Engineer: The target is a DUF7455 domain-containing protein from Dactylosporangium, possibly just one domain of it: MTPMLISRPAVESVPELVGERCDSCGAAAKAVVTFGDAGDLAFCGHHAKKFGDRISATADKVIVEQGFDWR

The starting binder is a nanobody, numbered sequentially along its chain: EVQLVESGGGLVQPGGSLRLSCAASGFTISDDLVSWVRQAPGKGLEWVSYIFGSIGKINYADSVKGRFTISRDNSKNTLYLQMNSLRAEDTASYYCARLSLSPYEADVWGQGTLVTVSS

In silico complex, binder last:
Amino acid sequence: MTPMLISRPAVESVPELVGERCDSCGAAAKAVVTFGDAGDLAFCGHHAKKFGDRISATADKVIVEQGFDWR
Amino acid sequence: EVQLVESGGGLVQPGGSLRLSCAASGFTISDDLVSWVRQAPGKGLEWVSYIFGSIGKINYADSVKGRFTISRDNSKNTLYLQMNSLRAEDTASYYCARLSLSPYEADVWGQGTLVTVSS
């Protein structure tokens, strides 16, 4: 049996993401997501939800505004 | 129906250049996360580069930085990979993929195009 690496992102909640912009559209970000060596992507509320399953499946770390759930 | 179709692979000498194309249909590449991934013969998948969103944020694997350039033509819904200063270790099947920075998690893959770098 091959062990399955279940990569659940480490989630950190912060009161406010200051100065972060969505890398898809440029709106104020609600989440910043780290993907291994590929760097970080920042997401507004809309795009964080659009990519939510992919973020949960692939991200190493998510920094999210308190009160926002990308899932 | 979502499809990705790669083209432009071939045989090239070390130090040479090649441009790959990926025609997308069924979705708009500027609204999504699209990437190039490669697989050398007998090896695992290796992420190469992505371009993300309407802003077009770009990133590269360290192994290709300075040699490869990802781009797109949104009017043709087509992704490109310009590969310069090619090396033998760049020999691989090159795939375009939607969604994932991880080779495990793409939801749409192309068929691949083979690049062989050999004397």
């Amino acid at each position: 049996m091959t062990p399955m690496l279940i990569s659940r992102p480490a989630v950190e909640s912060v009161p406010e993401l200051v100065g972060e912009r969505c890398d898809s559209c440029g709106a104020a970000a609600k989440a910043v997501v780290t993907f291994g060596d590929a760097g970080d992507l920042a997401f507004c509320g809309h795009h964080a939800k659009k990519f939510g399953d992919r973020i949960s499946a692939t991200a190493d770390k998510v920094i999210v505004e308190q009160g926002f759930d990308w899932r | 129906e979502v499809q990705l179709v790669e083209s432009g692979g071939g045989l090239v000498q070390p130090g040479g250049s090649l441009r790959l194309s990926c025609a997308a249909s069924g979705f708009t590449i500027s609204d999504d996360l699209v990437s190039w991934v490669r697989q050398a013969p007998g090896k695992g998948l290796e992420w190469v580069s992505y371009i993300f969103g309407s802003i077009g944020k770009i990133n590269y694997a360290d192994s290709v930085k300075g040699r490869f350039t990802i781009s797109r033509d949104n009017s043709k819904n087509t992704l490109y990979l310009q590969m310069n200063s090619l090396r033998a270790e760049d020999t691989a099947s090159y795939y375009c993929a939607r969604l994932s920075l991880s080779p495990y998690e793409a939801d749409v893959w192309g068929q691949g195009t083979l690049v062989t770098v050999s004397s």

How does it sit?

Analyst: The structures and binding changes here all come from computation, and none is an experimental observation. The binder's CDR2 lies along the target's D23 to C25 loop, with F52 also reaching target L41, F43 and F51. In CDR1, D31 hydrogen-bonds to target K50 and D32 forms a salt bridge with target R54. CDR3 meets the target's F35 and A38, along with the helical residues R54, A57 and T58. Framework W47 also rests against target A38.

Engineer: After L101->K in CDR3, how well does this binder bind?

Analyst: Less well than the starting design, the model predicts. Leucine lies against the target's F35 and A38, while the lysine variant has no reliable pose. A charge is likely a poor match for that nonpolar patch.

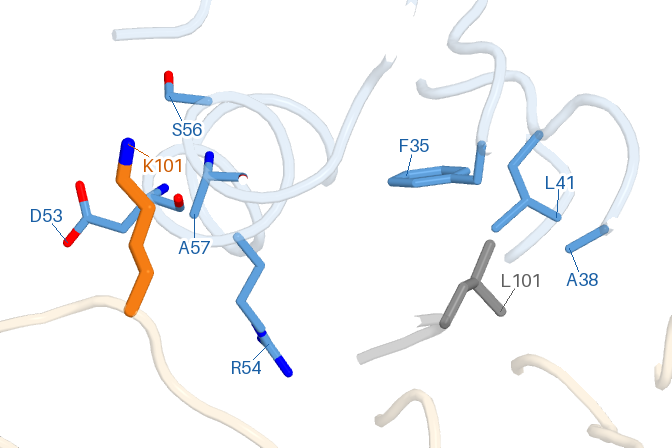
L101->K laid onto the earlier pose near target F35 and A38, with the old side chain gray, the new one orange and target residues blue. Throughout, dashed lines are the polar contacts of just the one model drawn; the text follows the consensus of the predictions, so the two can differ.

Engineer: Would N59->Q in CDR2 tighten or loosen the grip on the target?

Analyst: Neither, by prediction. Asparagine hydrogen-bonds to the backbone of target A38. Glutamine keeps the amide on a longer arm, but its pose is too uncertain to say whether the bond survives. N59 stays.

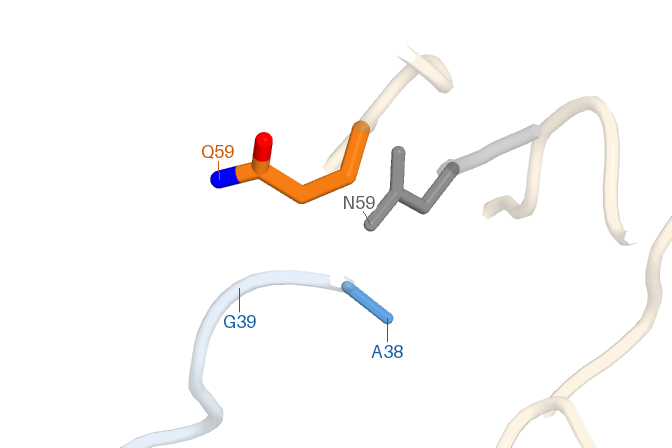
N59->Q beside target A38 and G39.

Engineer: Suppose I say I55->Y, also in CDR2, would impair recognition of the target. True?

Analyst: Not true; predicted recognition stays about steady. Isoleucine covers target D23, S24 and C25 and makes a backbone-to-backbone hydrogen bond with S24. Tyrosine loses that bond and lies against C25 and G26 instead. The new packing may offset the loss, but with no gain, I55 stays.

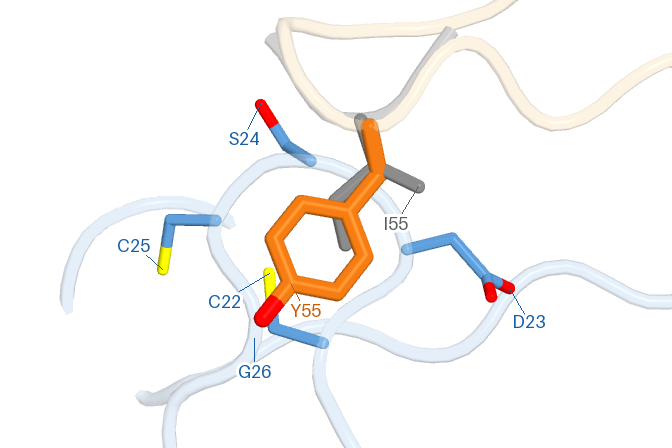
I55->Y along the target loop from C22 to G26.

Engineer: Is binding diminished in the CDR3 variant L99->F?

Analyst: No, it is predicted to be enhanced. Leucine touches only the target's R54, whereas phenylalanine also reaches its F35 and F51. The larger ring seems to fill a space between those aromatic side chains. This becomes the best design so far, and F99 is carried forward.

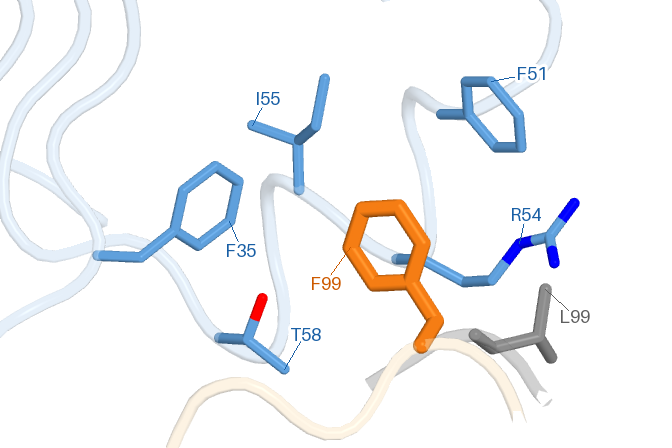
L99->F among target F35, F51 and R54.

Engineer: With F99 in place, how well does it bind after L101->N?

Analyst: Far less well, in the prediction. Leucine's contacts with target F35 and A38 give way to an unsettled pose. Asparagine is neutral and close to leucine in size, which suggests that polarity is a problem here even without a charge.

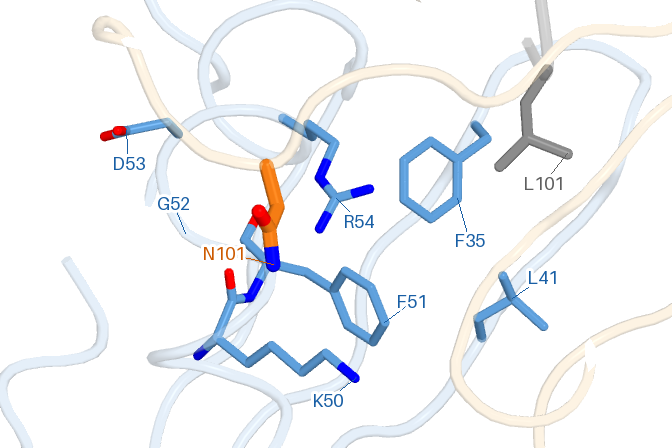
L101->N laid onto the earlier pose, near target F35 and L41.

Engineer: Does G53->P in CDR2 tighten or loosen the grip?

Analyst: It loosens it greatly, by prediction. Glycine only grazes target S24, and the proline variant cannot be placed with confidence. Proline restricts the backbone, so it may distort the turn that presents the binder's F52, S54 and I55.

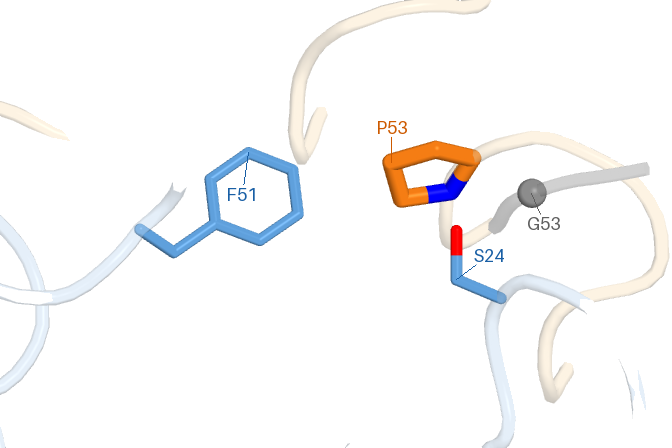
G53->P near target S24 and F51.

Engineer: Is it true that I55->G would impair recognition?

Analyst: True, the model expects it to be impaired. Glycine gives up isoleucine's packing against target D23 to C25 and the backbone bond, leaving only a faint touch on S24. Either the missing side chain or the added flexibility could be responsible.

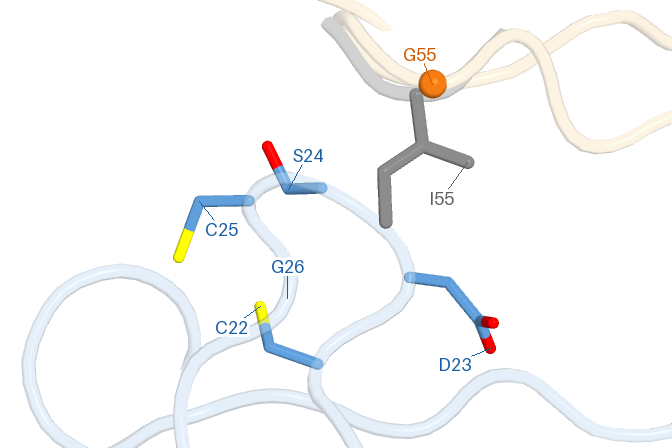
I55->G beside target D23, S24 and C25.

Engineer: Does the L101->R variant show diminished binding?

Analyst: Yes, sharply diminished in the prediction. No dependable pose emerges to replace leucine's fit against target F35 and A38. Arginine has a hydrocarbon stem, but its charged tip presumably suits this patch poorly, as lysine's does.

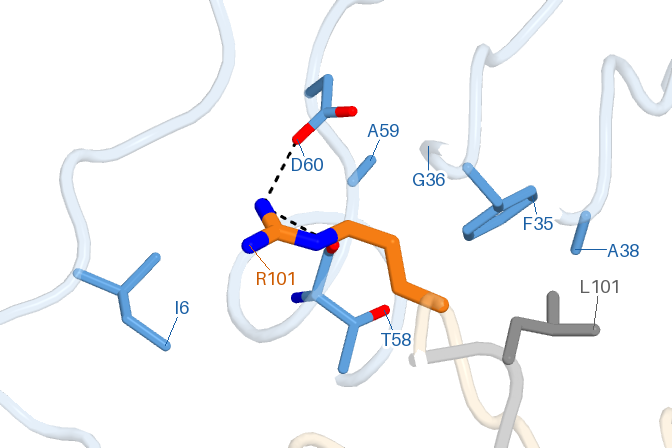
L101->R with target F35, A38 and D60 around it.

Engineer: How well does the binder do after I55->A?

Analyst: It is predicted to bind less well. Alanine keeps the backbone bond to target S24 but loses the packing along D23 to C25. Tyrosine holds level without that bond, while alanine falls behind with it, so side-chain bulk against the loop appears to be what counts.

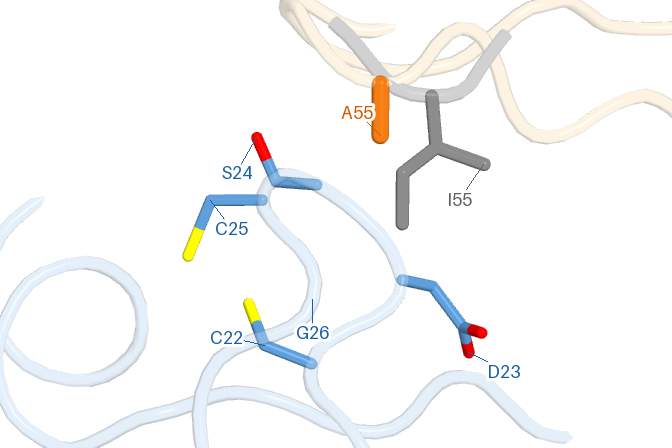
I55->A next to the target's C22 to G26 loop.

Engineer: Would K57->M in CDR2 make the grip tighter or looser?

Analyst: Looser, the model predicts. Lysine lies against target D23 and L41 and forms a salt bridge with D23. Methionine preserves the packing but has no charge, which points to the salt bridge as the useful part lost.

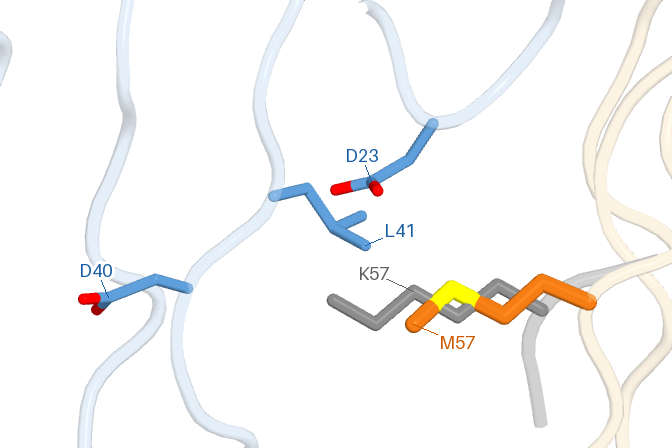
K57->M beside target D23, D40 and L41.

Engineer: Take the claim that N59->D would impair recognition. Is it true?

Analyst: True, and the predicted loss is large. Asparagine's hydrogen bond to the target's A38 backbone gives way to an uncertain pose. Unlike asparagine and glutamine, aspartate cannot donate a side-chain hydrogen bond, and it brings negative charge toward a stretch containing target D37 and D40. Either could explain why only the amides are tolerated of the three.

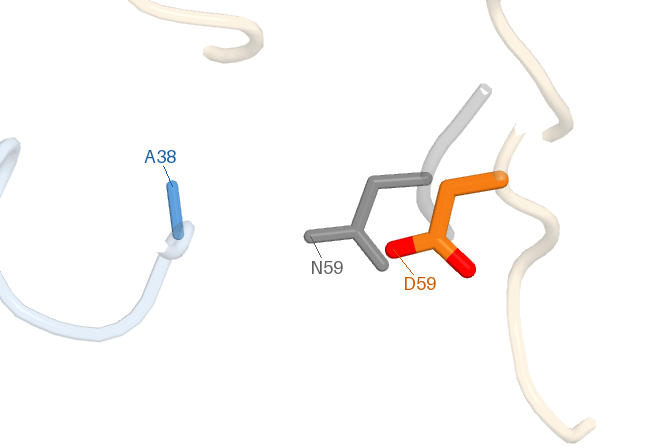
N59->D next to target A38.

Engineer: Is binding diminished with D32->W in CDR1?

Analyst: Yes, it is expected to fall steeply. In the best design so far, aspartate touches target F51 and forms a salt bridge with R54. The tryptophan variant finds no convincing pose. It removes the charge and adds much bulk, and this swap cannot separate the two effects.

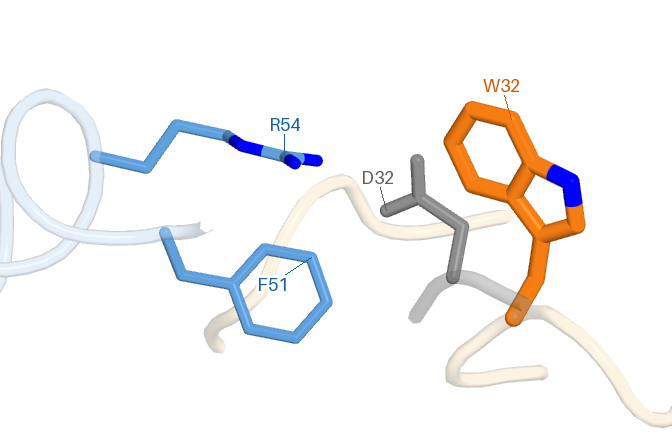
D32->W near target F51 and R54.

Engineer: After P103->Y in CDR3, how well does it bind?

Analyst: It is expected to do better than before. Neither proline nor tyrosine makes a consistent target contact at this stage, so the contacts don't explain the gain. Replacing proline may let the loop settle differently. The best design so far now carries F99 and Y103.

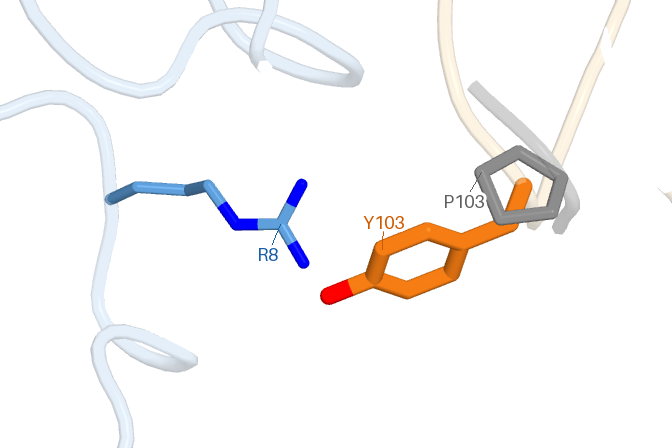
P103->Y with target R8 nearby.

Engineer: Would D107->Y, at the end of CDR3, tighten or loosen the grip?

Analyst: Loosen it considerably, according to the model. Aspartate lies against target R54, and the tyrosine variant has no trustworthy pose. A small acidic group plausibly suits that arginine better than a large neutral ring does.

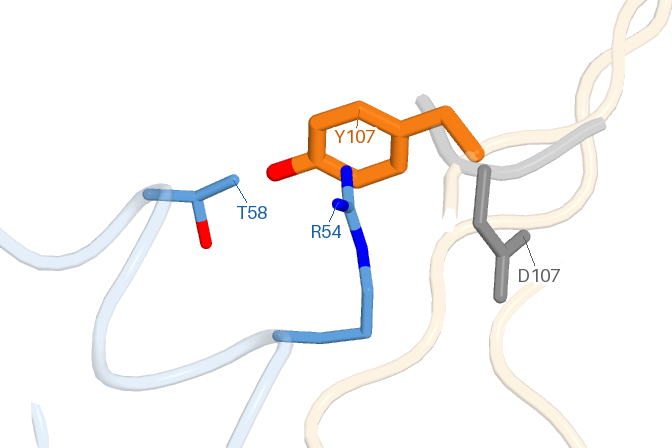
D107->Y laid onto the earlier pose, near target R54 and T58.

Engineer: True or not: F99->D would impair recognition?

Analyst: True, predicted recognition is badly impaired. Aspartate stays against target R54 and gains a salt bridge with it, but loses F35 and F51. Elsewhere, the binder's D32 parts from target F51, its L101 from A38, and its D107 from R54. A new charge pair evidently cannot replace the ring, which may also support the neighboring contacts.

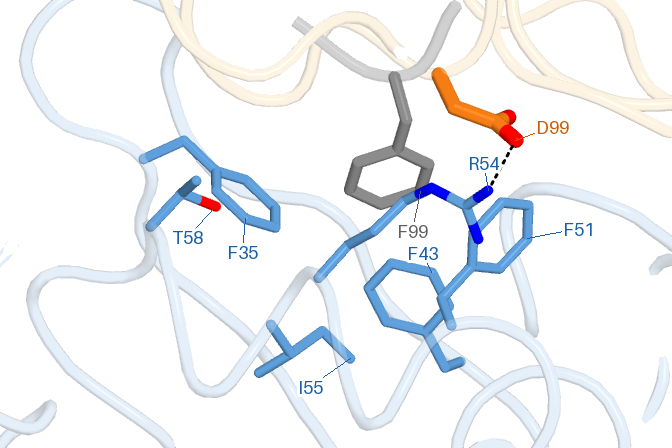
F99->D among target F35, F51 and R54.

Engineer: Is binding diminished in the L101->E variant?

Analyst: Yes, heavily, in the model. Leucine's contacts with target F35 and A38 again give way to an unresolved pose. Positive, negative and neutral polar replacements all fare worse, so the patch most likely wants a hydrophobic partner.

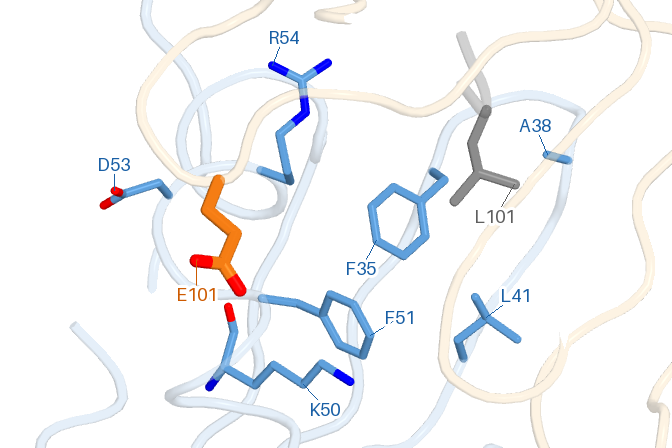
L101->E laid onto the earlier pose, near target F35, A38 and L41.

Engineer: How well does it bind after F99->L, with Y103 present?

Analyst: Far less well, the model predicts. Leucine keeps target R54 but reaches neither F35 nor F51, and the binder's D107 loses touch with R54. The binder's D32 regains a salt bridge to R54 that the best design so far lacks, though its R98 also comes close to that like charge. Being hydrophobic seems insufficient at position 99 without the ring's reach.

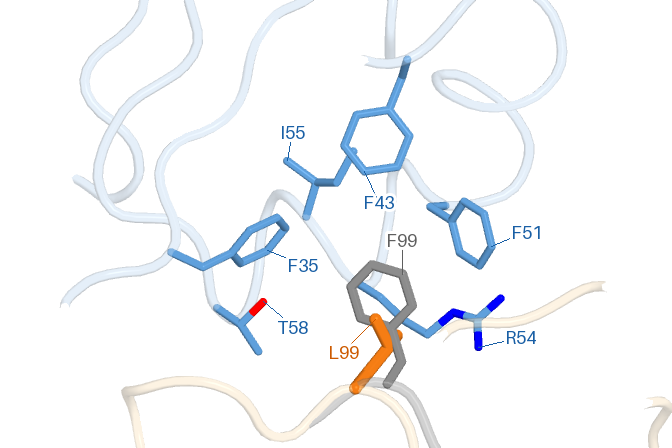
F99->L with target F35, F51 and R54 around it.

Engineer: Does Y50->I in CDR2 tighten the grip or loosen it?

Analyst: It is predicted to loosen it a great deal. Tyrosine rests against target L41, while the isoleucine variant's placement is unreliable. A shorter, branched side chain may fail to span the gap or to support the surrounding loop.

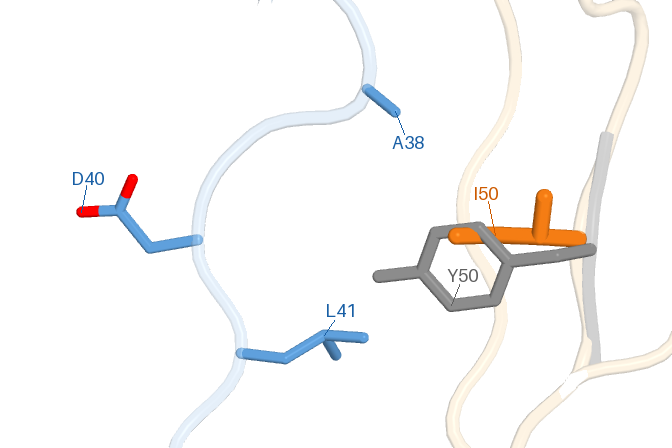
Y50->I laid onto the earlier pose, near target A38, D40 and L41.

Engineer: Suppose I say S100->G in CDR3 would impair recognition. True?

Analyst: Not true; recognition is predicted to improve, and G100 is kept. Neither residue holds a lasting target contact. Elsewhere, the binder's W47 gains contact with target D37, its D32 regains the R54 salt bridge, and its R98 approaches R54. Those last two changes also accompany F99->L, so they cannot explain the gain alone. Glycine may let the backbone between F99 and L101 fit more comfortably.

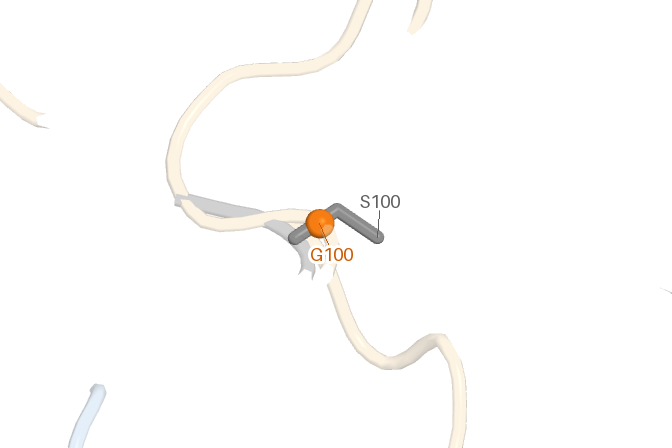
S100->G, with no target residue close enough to be drawn.

Engineer: Which design comes out best overall?

Analyst: The one combining L99->F, P103->Y and S100->G: EVQLVESGGGLVQPGGSLRLSCAASGFTISDDLVSWVRQAPGKGLEWVSYIFGSIGKINYADSVKGRFTISRDNSKNTLYLQMNSLRAEDTASYYCARFGLSYYEADVWGQGTLVTVSS

It is predicted to bind far better than the starting design, with moderate confidence in the interface. In this complex, binder Y103 does reach the target, lying against R8, T58 and D60 and hydrogen-bonding to D60. Binder S102 hydrogen-bonds to the backbone of target T58, and both D32 and D107 form salt bridges with target R54.

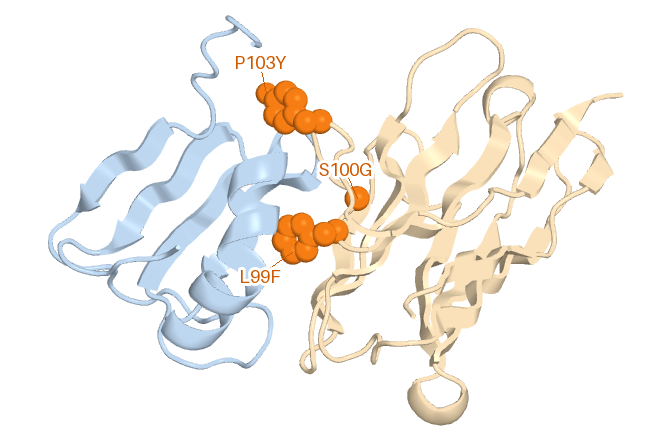
The whole final complex, with the target pale blue, the binder pale orange and the side chains that differ from the start as orange spheres.

Engineer: So what does this target want from a binder?

Analyst: The predictions favor nonpolar cover for the target's F35, F51 and A38, supplied by an aromatic ring at binder position 99 and leucine at 101. Within the same loop they favor glycine at 100 and tyrosine over proline at 103, for less certain reasons.

In CDR2 they favor tyrosine at 50 against target L41, glycine at 53, a substantial side chain at 55 against the loop around target C25, and an amide at 59 near the target's A38 backbone. Binder F52 makes broad contact too, though no swap tests it. The favored charges complement the target's: lysine at 57 for D23, and aspartates at 32 and 107 for R54.

They argue against polar or charged residues at 101, leucine or aspartate at 99, proline at 53, tiny side chains at 55, isoleucine at 50 and aspartate at 59. They also disfavor trading the charges at 32, 57 or 107 for neutral, hydrophobic side chains.